Researcher: The target is a Ferritin/DPS domain-containing protein from Gilsonvirus.

Target sequence: MNANLEEILGGLITASLQTKDFHWNLRGREFLYLHPMLDELYADLNGYADTLAERARAIGQHVTGSVEYSYTSEPIRFDEAVDELSSHLNTNSVHIKNALSQYENDLATQDVLIEIQRGLDKWTWMFNESLS

Starting nanobody, numbered sequentially along the chain: EVQLVESGGGLVQPGGSLRLSCAASAFNIRFDYAIGWVRRAPGKGEELVAYIVIADGTTDYADSVKGRFTISADISKNTAYLQMNSLRVEDTAVYYCAKVVSYRRGTVRHWGQGTLVTVSS

Folding the sequences together gives this model.
């Protein structure tokens, strides 16, 4: 079953929490450039979440951003952080892609979802390039 | 706290079948990249035997179990399953459910406690 808007919102919030957790726990020689990039990703993910939640409200749907997430308690290195974040962002992008058909008759909502998908795919691509 | 709880292990004769369950609590598996099963046989290392990519249903299996094991997920029950058919003595192991957090590396996190599968005459 494809995700609804509330579930997609939850996925974006979960990704933002993972991003901030890695931002705090990052270690290694790549710290100086990845650490601030993770805050950029965090800001983008929360912007996507806000845009989605406001669209849901505009079309009369009630949504909540309540999620559960277990933070890592150990330091994380560049390659692990980027690999896990790219996987998580891709998962969110696929959920959005699979949900698009539900909005064939609501192009404005579909457009919001596509915009978010493009943002997730750009971050995923950038992270993937950094691992090769 | 995020937890995965395995069940369904036991003693079975060669050629038999078992169905393992992995119940997730304190999180929604829908947004995990993948859920998988890792087994550890006595004196051997860990082997990722199967995983399912939650968002699209893609499955993959270790060569040692292809055609015999089937992984599935029921998102509404927050549970993953491993159907094990045509069991062999070499399938004897403790089976752990885990999050597969990386598609490139096959990295697994948040292991459960495991469930013992013994295949013996």
């Amino acid at each position: 079953m494809n995700a609804n808007l509330e579930e997609i919102l939850g996925g974006l919030i979960t990704a933002s929490l993972q991003t901030k957790d890695f931002h705090w726990n990052l270690r290694g020689r790549e710290f100086l450039y990845l650490h601030p990039m993770l805050d950029e990703l965090y800001a983008d993910l929360n912007g996507y979440a806000d845009t989605l939640a406001e669209r849901a409200r505009a079309i009369g749907q009630h949504v909540t951003g309540s999620v559960e997430y277990s933070y890592t308690s150990e330091p994380i290195r560049f390659d692990e952080a980027v690999d896990e974040l790219s996987s998580h962002l891709n998962t969110n992008s696929v959920h959005i892609k699979n949900a698009l058909s539900q909005y064939e008759n609501d192009l404005a909502t579909q457009d919001v979802l596509i915009e978010i998908q493009r943002g997730l795919d750009k971050w995923t691509w950038m992270f993937n390039e950094s691992l090769s | 706290e995020v937890q995965l709880v395995e069940s369904g292990g036991g003693l079975v004769q060669p050629g038999g079948s078992l169905r393992l369950s992995c119940a997730a609590s304190a999180f929604n598996i829908r947004f995990d990249y993948a859920i998988g099963w890792v087994r550890r046989a006595p004196g051997k290392g860990e082997e990722l035997v199967a995983y399912i990519v939650i968002a699209d249903g893609t499955t993959d299996y270790a060569d040692s179990v292809k055609g015999r094991f089937t992984i599935s997920a029921d998102i509404s029950k927050n549970t993953a399953y491993l159907q094990m058919n045509s069991l062999r003595v070499e399938d004897t192991a403790v089976y752990y459910c885990a999050k597969v957090v990386s598609y490139r590396r096959g990295t697994v996190r948040h292991w459960g406690q495991g469930t013992l599968v013994t295949v013996s005459s």

Modeller: All structures and outcomes here are computed predictions, with no laboratory measurement behind them.

Researcher: Does the binder attach better with A55Q in CDR2 and S102L in CDR3?

Modeller: No, it is predicted to attach far less well. In the starting design, our baseline, A55 rests against target V94 and H95 and makes a backbone hydrogen bond to N98, while S102 hydrogen-bonds to target D83. The mutant cannot be placed reliably. Larger side chains may crowd these sites, but neither replacement can be blamed alone.

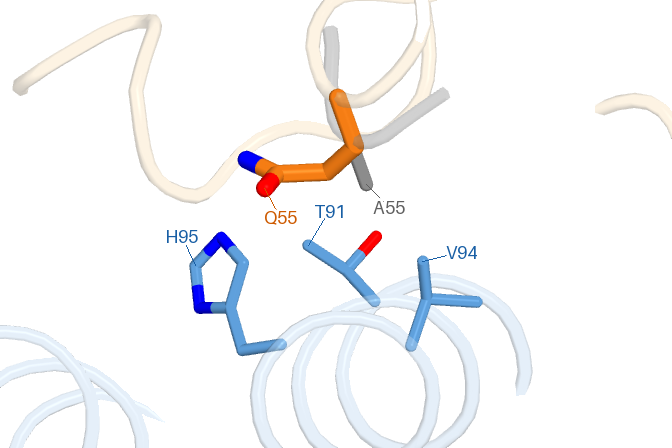
A55Q is shown near target T91, V94 and H95, with the old side chain gray, the new one orange and target residues blue. These views use one predicted model apiece and draw its polar contacts as dashes; the text follows the consensus of the predictions, so the two can differ.

Researcher: Would Y103D in CDR3 make it bind any differently?

Modeller: Yes, more weakly in the prediction. Y103 lies against target S87 and forms a backbone hydrogen bond with it; with aspartate, the binding arrangement is uncertain. A negative charge may be unwelcome in a loop facing the target's acidic D79, D83 and E84.

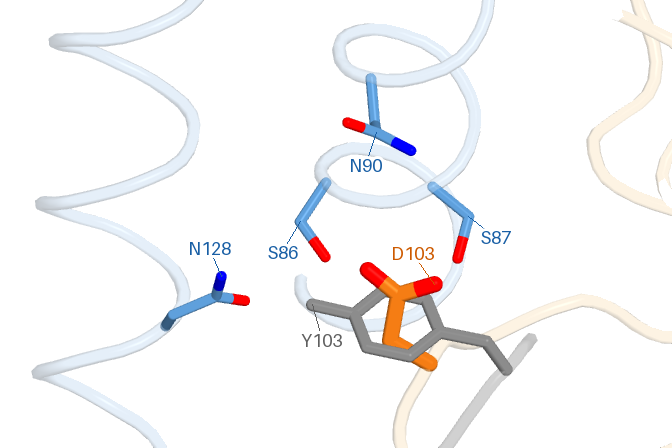
Y103D is shown with target S86, S87, N90 and N128.

Researcher: Does N28R in CDR1 strengthen its hold?

Modeller: No, predicted binding stays roughly where it was. N28 has no consistent contact, and arginine only grazes target E68. Elsewhere, binder R105 loses its salt bridge to target D83 at no evident cost.

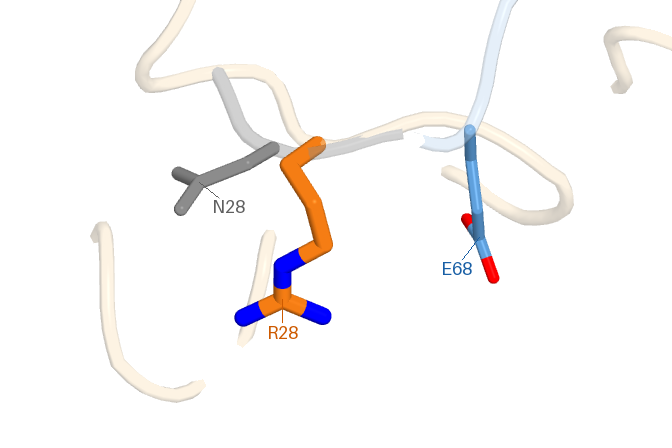
N28R is shown with target E68.

Researcher: Is attachment better after R105S in CDR3?

Modeller: No, it is modelled about as before. R105 packs against target D79 and D83 and forms salt bridges with both, whereas serine scarcely reaches D83. Those bridges seem dispensable, perhaps because water competes well for the charges.

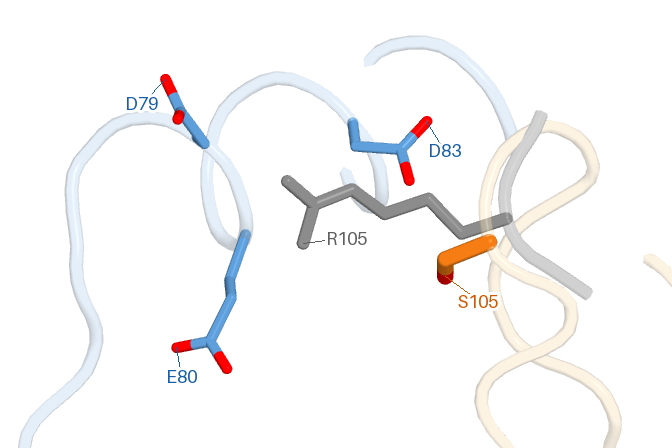
R105S is shown with target D79, E80 and D83.

Researcher: Would D32H in CDR1 together with R105K change binding?

Modeller: Yes, it is expected to weaken. D32 only brushes target T91, R105 makes those salt bridges, and the mutant has no dependable placement. Since serine is tolerated at 105, suspicion falls on D32H, though it is not isolated and its slight contact explains little.

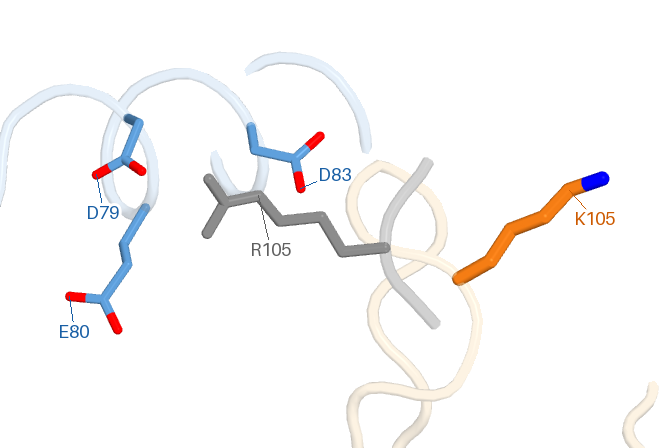
R105K, laid onto the baseline's pose, is shown with target D79, E80 and D83.

Researcher: Does F31Y in CDR1 tighten the hold?

Modeller: No, computed binding is about level. F31 sits against target E7 and G11. Tyrosine hydrogen-bonds to the target's E7 backbone, covers G10, G11 and T14, and makes a backbone hydrogen bond to H88. Meanwhile binder R105 loses its packing and salt bridge with target D83. The starting design remains the baseline.

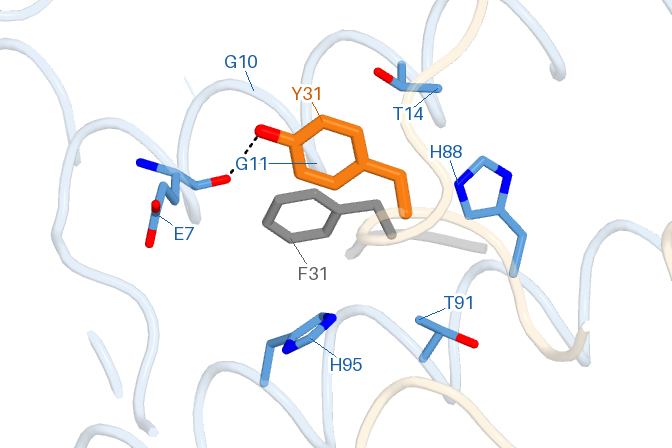
F31Y is shown with target E7, G10, G11, T14 and H88.

Researcher: Does the binder attach better with Y103K?

Modeller: Yes, it is predicted to attach better, and this becomes the baseline. Lysine keeps the backbone hydrogen bond to target S87 but gives up the ring's packing. Binder F31 also loses packing with target E7, and binder R105 loses its D79 packing and D83 salt bridge. These contacts do not explain the gain. General attraction to the acidic patch would fit lysine beating tyrosine and aspartate trailing it.

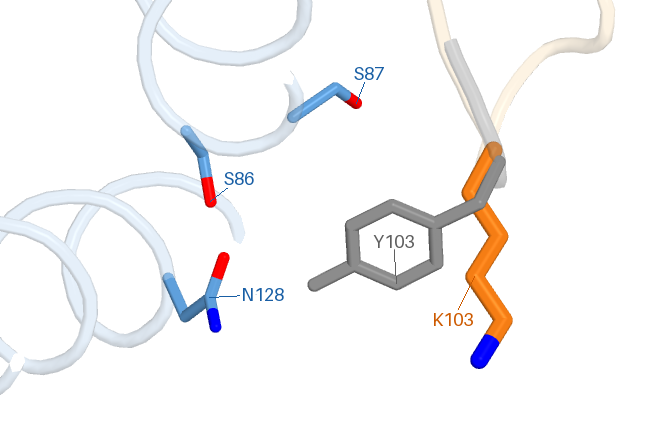
Y103K is shown with target S86, S87 and N128.

Researcher: Would S102F bind any differently from this new baseline?

Modeller: Yes, far more weakly, by prediction. S102 nestles against target D83 and hydrogen-bonds to it, while the mutant finds no convincing fit. Phenylalanine removes the hydroxyl and adds bulk, as leucine does in the earlier pair, suggesting that this position needs something small and polar.

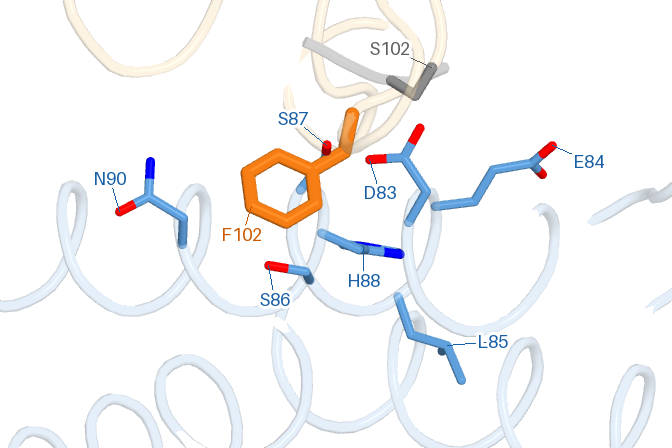
S102F, laid onto the baseline's pose, is shown with target D83, E84, S87 and their neighbors.

Researcher: Do R104H and R109N, both in CDR3, strengthen binding?

Modeller: No, modelled binding gets much weaker. In the baseline, R104 leans on target L131, and R109 forms salt bridges with target E80 and E84. The mutant's contacts are unresolved. Removing two positive charges beside an acidic surface could be responsible, but their separate effects are unknown.

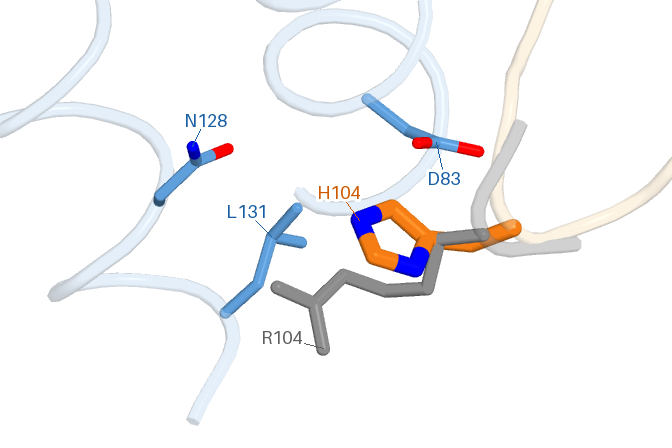
R104H is shown with target D83, N128 and L131.

Researcher: Does Y33P in CDR1 improve attachment?

Modeller: No, predicted attachment is far poorer. Y33 rests on target S87, and no trustworthy arrangement emerges with proline. Proline removes the aromatic ring and restricts the backbone, and either could matter.

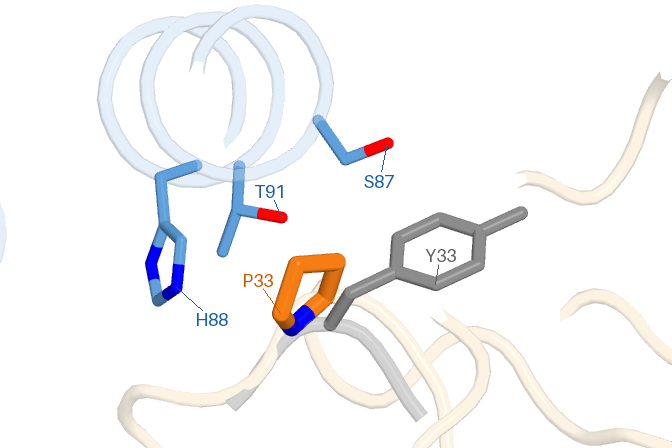
Y33P is shown with target S87, H88 and T91.

Researcher: Would N28D in CDR1 with H110I in CDR3 make a difference?

Modeller: No, essentially none is predicted, so neither is kept. Either residue at 28 only skims target E68. H110 packs against target Y71, whereas isoleucine just reaches T72. Binder F31 regains packing with target E7, and binder R109 loses its bridge to target E80.

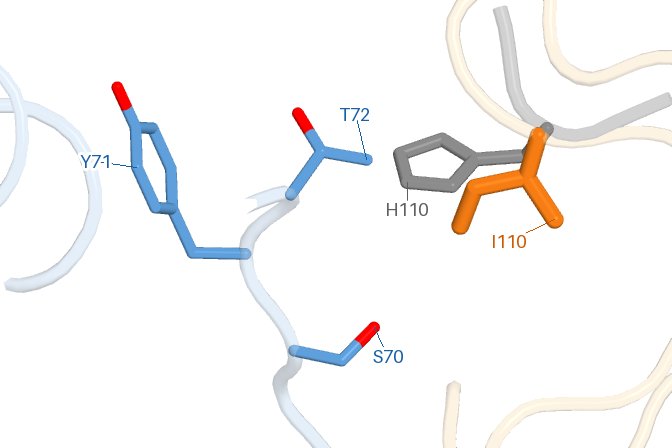
H110I is shown with target S70, Y71 and T72.

Researcher: Does F31Y combined with R104I strengthen the hold?

Modeller: Yes, computed binding strengthens, and both join Y103K in the baseline. Y31 keeps the contacts with target G10, G11 and H88, loses T14 and hydrogen-bonds to the E7 backbone. I104 retains target L131, a suitable hydrophobic partner, and adds packing and a backbone hydrogen bond with D83. Binder R30, A55 and S102 gain packing with target A3, T91 and E84 respectively, while binder R109 loses its E80 bridge. F31Y alone is neutral on the earlier baseline, which points toward R104I or the combination without settling it.

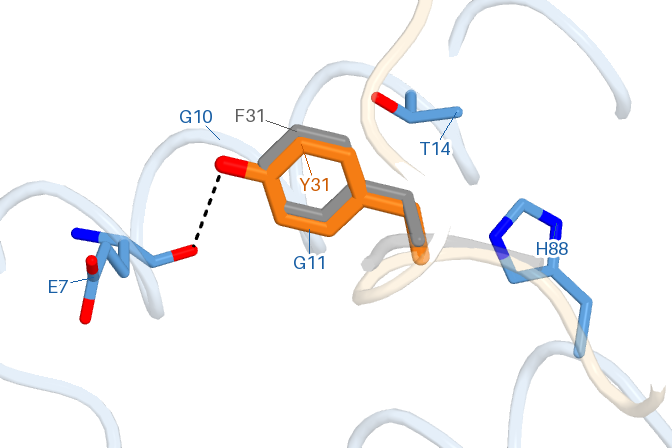
F31Y is shown with target E7, G10, G11, T14 and H88.

Researcher: Does it attach better after R30F in CDR1?

Modeller: Yes, attachment is predicted to improve, and R30F is carried forward. Phenylalanine preserves arginine's packing against target A3, E7 and H95 and its backbone hydrogen bond to H95, but forfeits the E7 salt bridge. Binder Y31 regains target T14 and loses its bond to the E7 backbone. A rigid ring may suit this patch better than a flexible, charged chain.

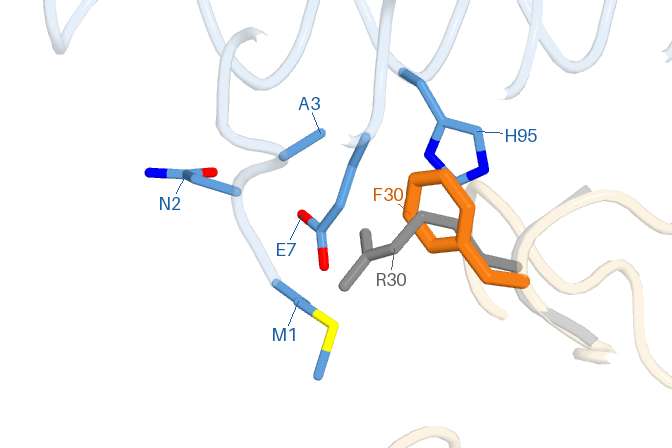
R30F is shown with target M1, N2, A3, E7 and H95.

Researcher: Would N28R alter binding on this baseline?

Modeller: No, predicted binding is essentially unchanged, so N28 stays. Here its backbone hydrogen-bonds to the backbone of target E68. Arginine exchanges that for packing and a salt bridge with target E7, apparently an even trade.

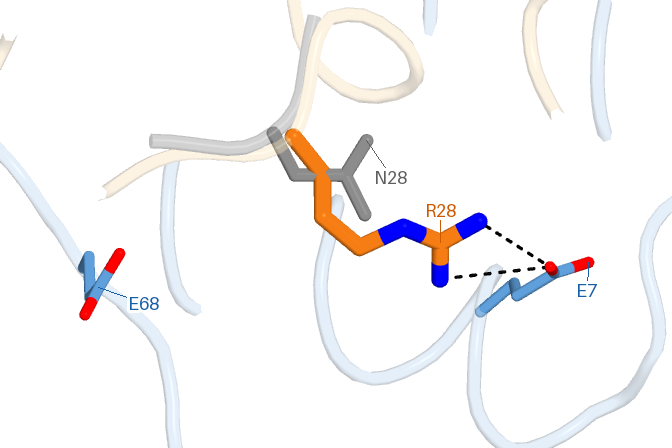
N28R is shown with target E7 and E68.

Researcher: Does Y33P strengthen the hold in this setting?

Modeller: No, modelled binding is again much weaker. Proline keeps tyrosine's contact with target S87 and adds H88. Elsewhere, binder V2, Y31 and S102 lose packing with target S70, T14 and D83 respectively, although Y31 recovers its bond to the E7 backbone. Such scattered changes suggest that proline disturbs how the loops sit.

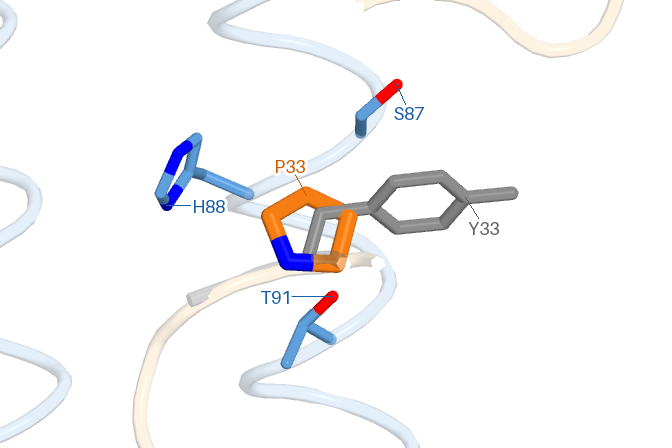
Y33P is shown with target S87, H88 and T91.

Researcher: Which design ranks best overall?

Modeller: The one carrying R30F, F31Y, Y103K and R104I. It is predicted to bind far better than the start, with moderate confidence in its interface.

Its sequence: EVQLVESGGGLVQPGGSLRLSCAASAFNIFYDYAIGWVRRAPGKGEELVAYIVIADGTTDYADSVKGRFTISADISKNTAYLQMNSLRVEDTAVYYCAKVVSKIRGTVRHWGQGTLVTVSS

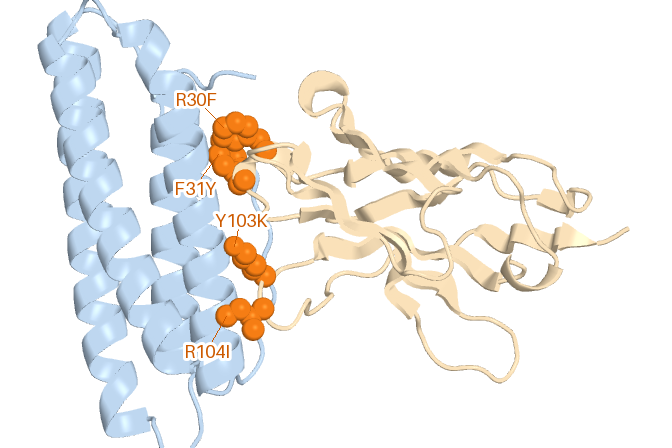
The final complex shows the target in pale blue and the binder in pale orange, with side chains that differ from the start as orange spheres.

Researcher: What does this target want from a binder?

Modeller: The predictions favor an aromatic CDR1: F30 against target A3, E7 and H95, tyrosine or phenylalanine at 31 over target G10 and G11, and Y33 on target S87. In CDR2, the best design keeps small A55 against target T91, V94 and H95.

In CDR3, they favor small, polar S102 at target D83 and lysine at 103, with hydrophobic I104 beside target L131 and R109 paired with target E84. The evidence for 55, 104 and 109 comes only from paired replacements. Binder positions 28, 105 and 110 appear more tolerant, and an extra salt bridge need not improve predicted binding.

The predictions argue against proline at 33, bulk at 102 and aspartate at 103, as well as the pairs R104H with R109N and D32H with R105K.